Biochemist: The target is a DUF6950 domain-containing protein from Paracoccaceae: MSSAEIDALKAHWRSSRFEWGGANCALSVCDYVRDRTGVDPAAPWRGAYSDEDSARAILDAHGGLLGLFRYGMEQAGFPEGEAIAGRPVVARVFGVEAAGVCAGPRQIFRTERGVLEMRAEVLGAWIV

The starting minibinder is: MKELEKIIEEIKEKFPDPLIMAGVKAPLEGKDVILYNDGDFAKFLRELSKKYPDSEYLKKLLKIVKEAN

A model of the two together, with the target as the first chain:
Amino acid sequence: MSSAEIDALKAHWRSSRFEWGGANCALSVCDYVRDRTGVDPAAPWRGAYSDEDSARAILDAHGGLLGLFRYGMEQAGFPEGEAIAGRPVVARVFGVEAAGVCAGPRQIFRTERGVLEMRAEVLGAWIV
Amino acid sequence: MKELEKIIEEIKEKFPDPLIMAGVKAPLEGKDVILYNDGDFAKFLRELSKKYPDSEYLKKLLKIVKEAN
Repeated sequence: MSSAEIDALKAHWRSSRFEWGGANCALSVCDYVRDRTGVDPAAPWRGAYSDEDSARAILDAHGGLLGLFRYGMEQAGFPEGEAIAGRPVVARVFGVEAAGVCAGPRQIFRTERGVLEMRAEVLGAWIV
Repeated sequence: MKELEKIIEEIKEKFPDPLIMAGVKAPLEGKDVILYNDGDFAKFLRELSKKYPDSEYLKKLLKIVKEAN
């Protein structure tokens, strides 16, 4: 993944309105993977929740965000691998798990108002 | 510690997203961070700077924020 492609993703996430009540960083990363590959790693759980309680239930059933991503990526056929630029990641950000995309030494995460770019402990990364 | 805590609580009340707040708190831990936010966020920080004109924290935070247009 070139630095220009990472810059394009950042620009897209900066300009797009983040939907209240659900969409979050996980679906934004899965949208990115689907747009890039044609395969949606969120297919097993996209649209399976409609509120905070049902979303929490799905996360709990899979052992949190890392587990949910491992399940979805396995179903989509994307093996776990090294965190290099362009690969989706689940990372720890101030004690919480968040989905993002590796941008080299830092990860990028979609937020309600734009993008957070920072170094974070990568818990899992996928070859897509 | 009261002024810093007040500033952080004011930001959190307006922008409660945990990932935004991670970026807001990152300068306190010396972490390398860039926070790309919309104009409403930047405007709010500039208003806070007027309310707390001597805050070194807010000066630092404003340097790490990049506005989207």

Structural biologist: All structures and binding effects here are computed, not measured.

Biochemist: The first candidate carries p.Lys31Arg and p.Leu35Gln. Lys31 grazes target Phe94 and Met118, and Leu35 rests on target Leu116.

Structural biologist: The pair is predicted to be harmless. Arg31 meets target Phe94 and hydrogen-bonds to the Arg119 backbone, perhaps offsetting the lost Leu116 contact. The starting design remains our template.

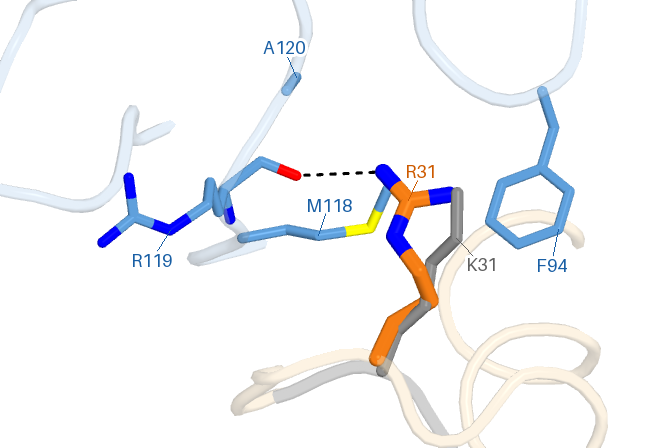
The p.Lys31Arg swap near target Phe94, Met118 and Arg119, with the old side chain gray, the new orange and the target blue. In every panel, a dashed line is a polar contact in that particular model; the discussion ignores those that don't recur across predictions.

Biochemist: What about p.Asp32Trp with p.Tyr36Met? Asp32 forms a salt bridge with target Arg106; Tyr36 touches target Arg14 and pairs backbones with Val115.

Structural biologist: Predicted affinity is far lower, with no reliable placement. Tryptophan cannot keep that salt bridge, which may contribute.

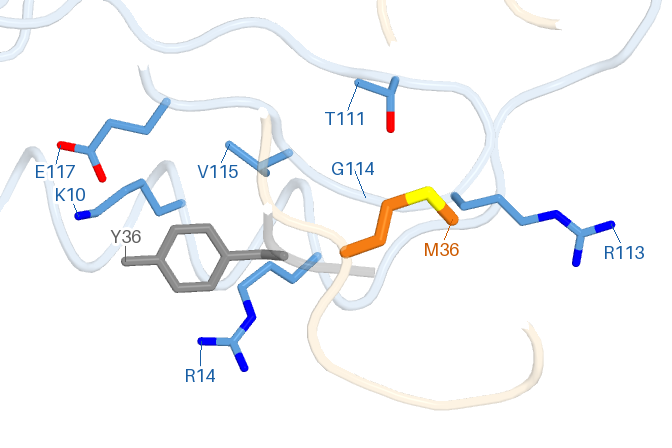
The p.Tyr36Met swap, overlaid on the template's pose, near target Arg14 and Val115.

Biochemist: And p.Asp38Pro with p.Ala68Val? Asp38 holds target Arg113 by backbone and charge; Ala68 brushes target Arg14.

Structural biologist: This is computed to be unfavorable, and the pose is uncertain. Proline lacks both the charge and a backbone NH, possibly loosening that hold.

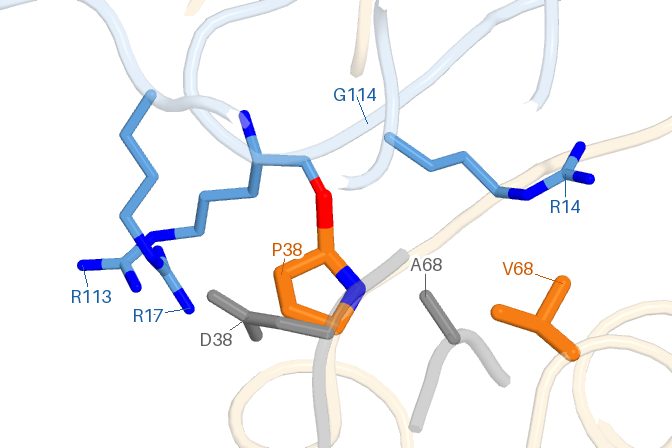
The p.Asp38Pro and p.Ala68Val swaps near target Arg113 and Arg14.

Biochemist: Take p.Leu35Met and p.Tyr36Glu, where the old residues lie against target Leu116, Arg14 and Val115.

Structural biologist: That candidate is predicted to bind better and becomes the template. Met35 makes only light contact, while Glu36 keeps the backbone pairing and adds salt bridges to target Lys10 and Arg14. Complementary charge plausibly helps, though neither swap is isolated.

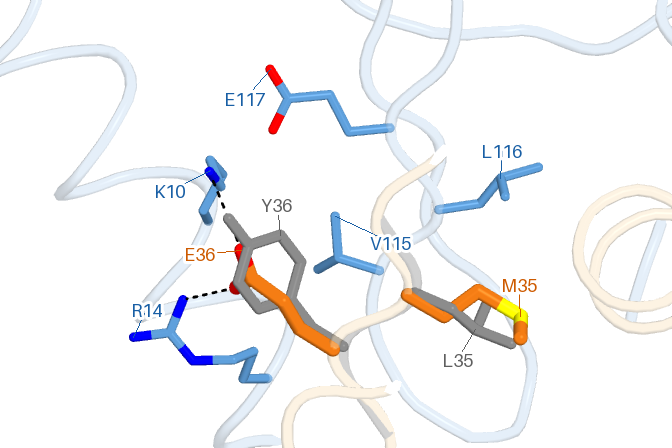
The p.Tyr36Glu and p.Leu35Met swaps near target Lys10, Arg14 and Leu116.

Biochemist: How do p.Leu19Glu and p.Ala68Gly fare? Leu19 nestles among target Val93, Ala98, Thr111 and Leu116; Ala68 touches target Arg14.

Structural biologist: They are predicted to be very harmful, leaving no dependable pose. Burying a charge in that largely nonpolar pocket is probably costly.

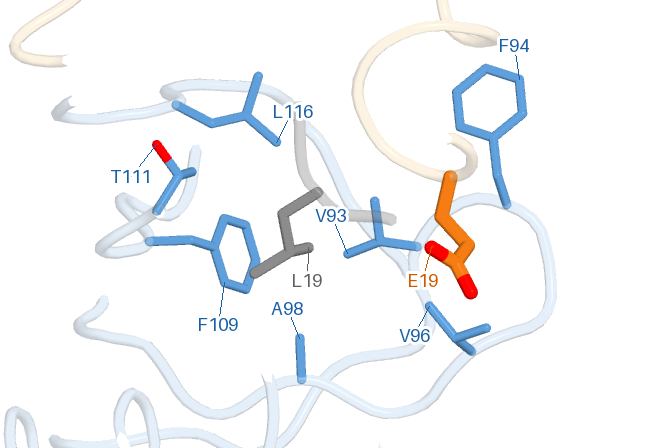
The p.Leu19Glu swap, overlaid on the template's pose, among target Val93, Ala98 and Leu116.

Biochemist: Consider p.Ala26Arg and p.Lys31Met. Both old residues contact target Phe94.

Structural biologist: Predicted binding is much worse, and the placement is unclear. Arginine may be too large for alanine's space.

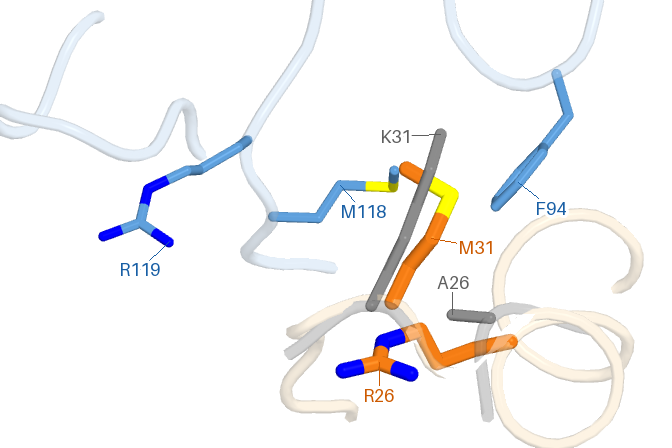
The p.Lys31Met and p.Ala26Arg swaps beside target Phe94 and Met118.

Biochemist: What of p.Ile34Thr and p.Asn37Leu? Ile34 pairs backbones with target Glu117, and Asn37 leans on target Arg113.

Structural biologist: Predicted affinity is higher, so both enter the template. Thr34 keeps the pairing and hydrogen-bonds to target Arg106; Leu37 covers target Arg113 and Gly114. Either could reinforce the strand's attachment.

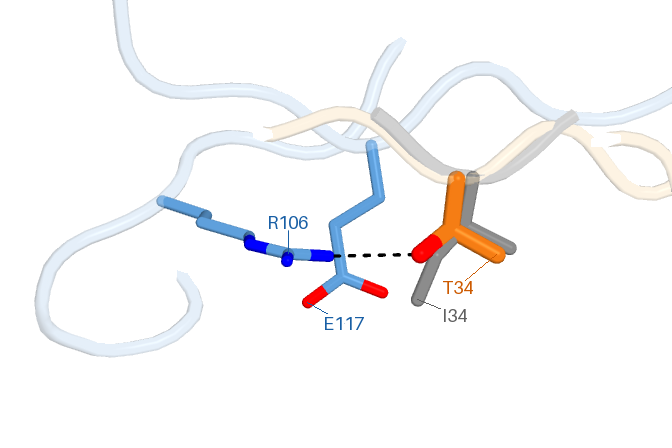
The p.Ile34Thr swap beside target Arg106 and Glu117.

Biochemist: Now p.Phe15Tyr and p.Ala26Thr. Phe15 lies on target Arg113, and Ala26 on target Phe94.

Structural biologist: These are computed to be strongly unfavorable, with no trustworthy pose. Each adds a hydroxyl and bulk, perhaps where room is scarce.

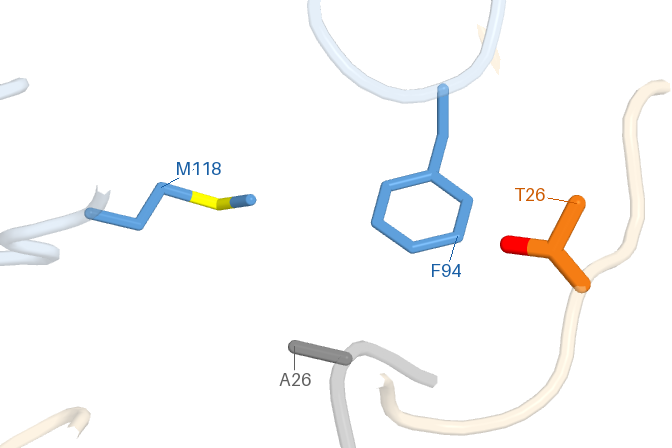
The p.Ala26Thr swap, overlaid on the template's pose, near target Phe94 and Met118.

Biochemist: And p.Leu19Ala with p.Asp40Asn? Leu19's pocket now includes target Cys25 and Phe109, while Asp40 forms a salt bridge with target Arg113.

Structural biologist: The candidate is predicted to bind far worse and has no convincing placement. Alanine would underfill the pocket, and asparagine removes the charge.

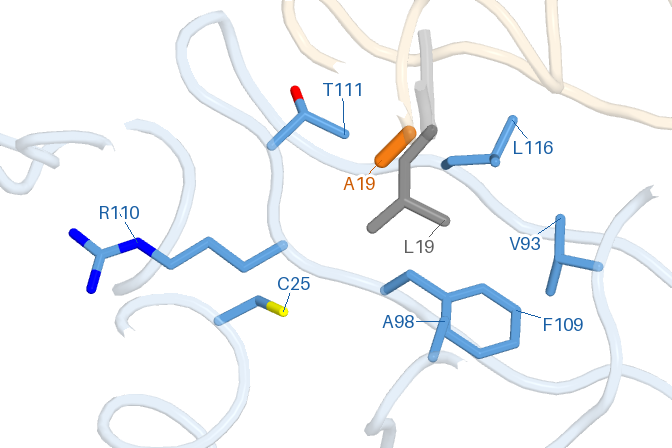
The p.Leu19Ala swap among target Cys25, Phe109 and Leu116.

Biochemist: Suppose p.Leu19Gln changes that pocket residue, and p.Leu37His replaces the leucine over target Arg113 and Gly114.

Structural biologist: Predicted affinity is much lower, with the pose unresolved. Both put polar groups where leucine packs, a likely penalty.

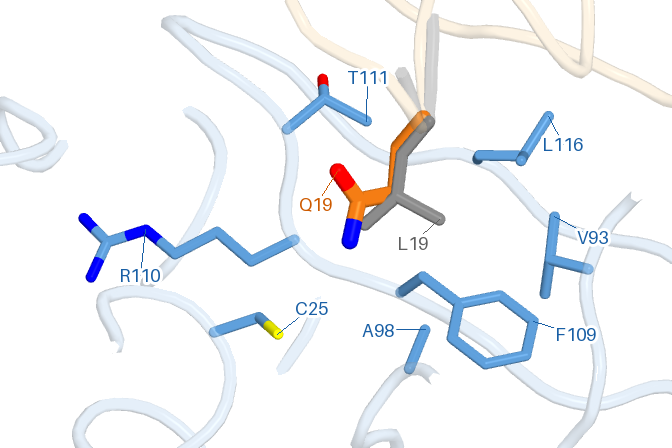
The p.Leu19Gln swap among target Ala98, Phe109 and Leu116.

Biochemist: What about p.Asp38Tyr and p.Ala68Asp? Asp38 grips target Arg113, and Ala68 meets target Arg14.

Structural biologist: Together they are predicted to be harmful. Tyr38 keeps the backbone bond and reaches target Arg14 and Arg17, while Asp68 gains a salt bridge to Arg14. These apparently fail to make up for losing the one to Arg113.

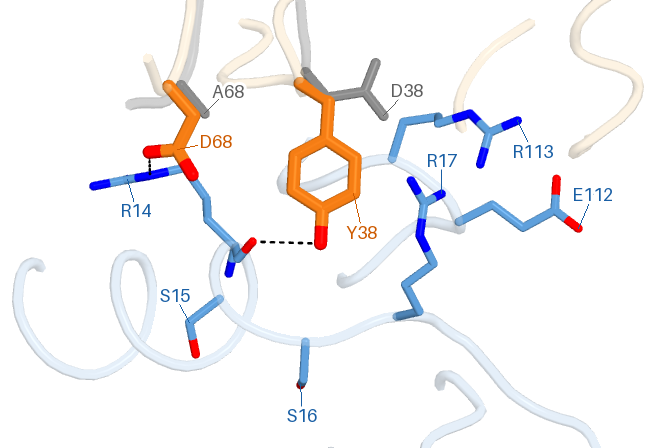
The p.Asp38Tyr and p.Ala68Asp swaps near target Arg14, Arg17 and Arg113.

Biochemist: Then p.Lys31Glu and p.Ile64Val? Lys31 touches target Phe94; Ile64 has no lasting target contact.

Structural biologist: They are predicted to be helpful and join the template. Glu31 only skims the target and Val64 stays clear, so their contacts don't explain it. Elsewhere, binder Pro18, Ala22 and Ala26 gain target Val96, Val93 and Met118 respectively, suggesting that their helix settles differently.

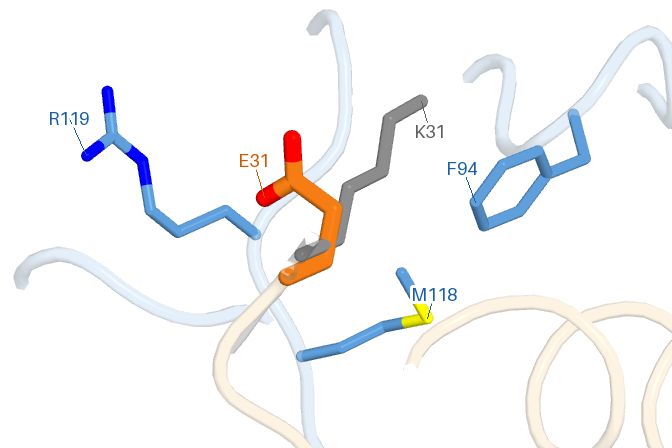
The p.Lys31Glu swap near target Phe94, Met118 and Arg119.

Biochemist: Take p.Phe15Gln and p.Pro18Leu. Phe15 rests on target Arg113, and Pro18 on target Val96.

Structural biologist: Binding is predicted to be much worse. Gln15 still reaches target Arg113, but Leu18 loses steady contact, and binder Ala22 and Ala26 lose their recent gains. Proline may help position the helix.

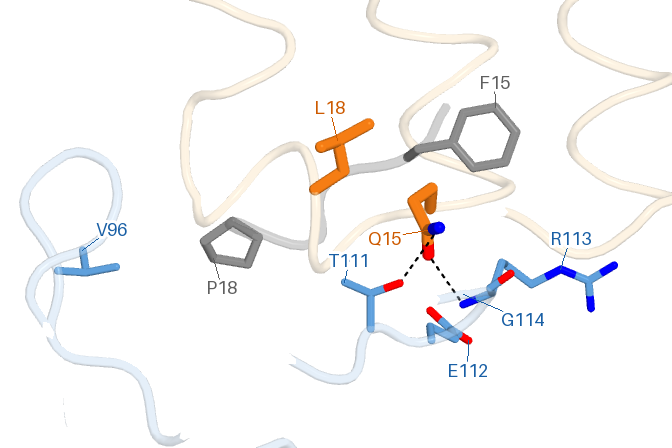
The p.Phe15Gln and p.Pro18Leu swaps near target Arg113 and Val96.

Biochemist: How about p.Gly23Asp and p.Glu31Ser? Gly23 just reaches target Leu116; Glu31 skims target Phe94 and Met118.

Structural biologist: This is computed to be highly unfavorable, without a credible pose. A side chain at 23 may crowd target Leu116.

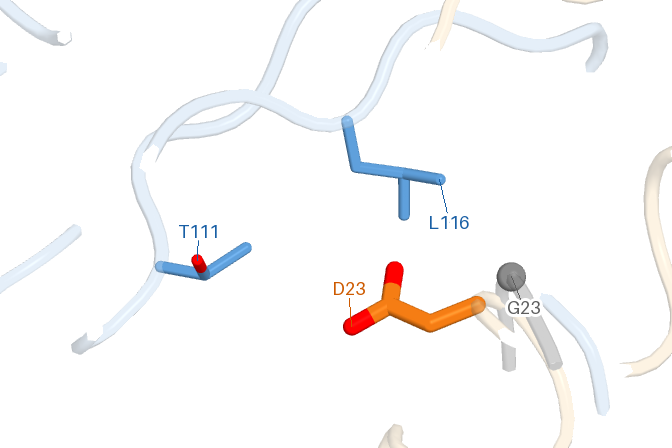
The p.Gly23Asp swap, overlaid on the template's pose, near target Thr111 and Leu116.

Biochemist: And p.Leu19Gln with p.Glu36Met? Leu19 fills the pocket, and Glu36 forms a salt bridge with target Arg14.

Structural biologist: Predicted affinity is far lower. Gln19 keeps target Ala98 and Thr111 but loses Cys25, Phe109 and Leu116. Met36 retains the backbone pairing without the salt bridge. Both losses probably matter.

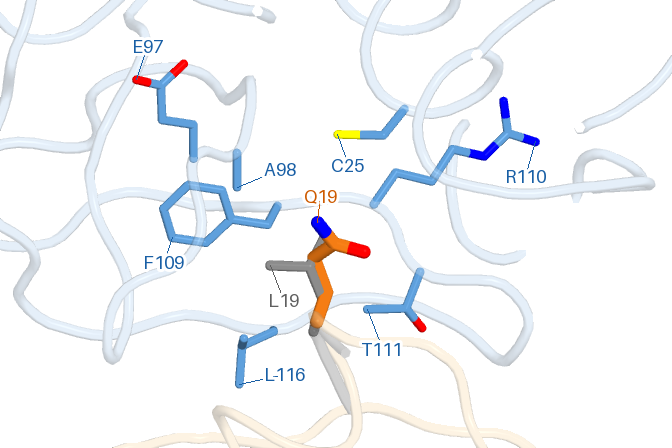
The p.Leu19Gln swap among target Cys25, Ala98, Phe109 and Thr111.

Biochemist: Consider p.Gly23Ala and p.Leu37His. Gly23 lies near target Leu116, and Leu37 covers target Arg113 and Gly114.

Structural biologist: They are predicted to be severely harmful, and the placement is doubtful. Even a methyl might crowd position 23, or histidine may fit poorly at 37.

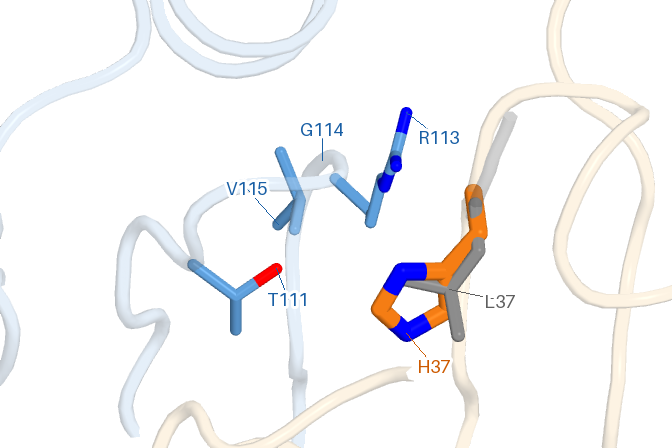
The p.Leu37His swap beside target Arg113 and Gly114.

Biochemist: What about p.Met35Asn and p.Asp40Gln? Met35 contacts target Leu116, and Asp40 pairs with the charge of target Arg113.

Structural biologist: This candidate is predicted to bind much worse. Asn35 still touches target Leu116, but Gln40 hardly reaches Arg113, and binder Leu19 loses target Phe109 and Leu116. The missing salt bridge may unsettle the wider interface.

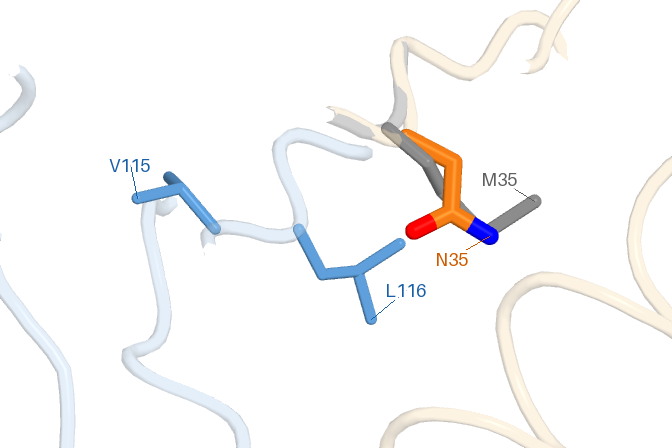
The p.Met35Asn swap beside target Val115 and Leu116.

Biochemist: Which design is best overall?

Structural biologist: The template carrying p.Lys31Glu, p.Ile34Thr, p.Leu35Met, p.Tyr36Glu, p.Asn37Leu and p.Ile64Val. It is predicted to bind far better than the start, with a confidently modelled interface: MKELEKIIEEIKEKFPDPLIMAGVKAPLEGEDVTMELDGDFAKFLRELSKKYPDSEYLKKLLKVVKEAN

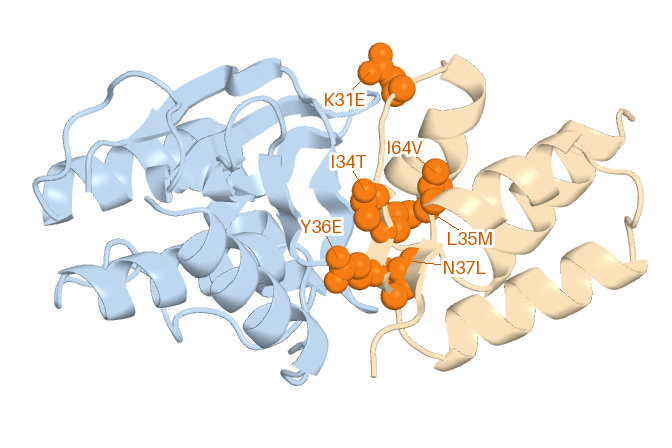
The whole final complex, target pale blue and binder pale orange, with side chains that differ from the start as orange spheres.

Biochemist: So what does this target want?

Structural biologist: The swaps come in pairs, so individual roles are inferred. The predictions favor a binder helix with Leu19 in the nonpolar pocket, Pro18 against target Val96, and small residues at 23 and 26. They also favor a strand paired with the target's backbone, with Thr34 hydrogen-bonding to target Arg106, and Met35 and Leu37 supplying packing. Phe15 lies against target Arg113, and acidic side chains meet the target's arginines: Asp32 at Arg106, Glu36 at Arg14, and Asp38 and Asp40 at Arg113. The predictions argue against removing those charges, shrinking Leu19 or making it polar, enlarging Gly23 or Ala26, and placing histidine at 37.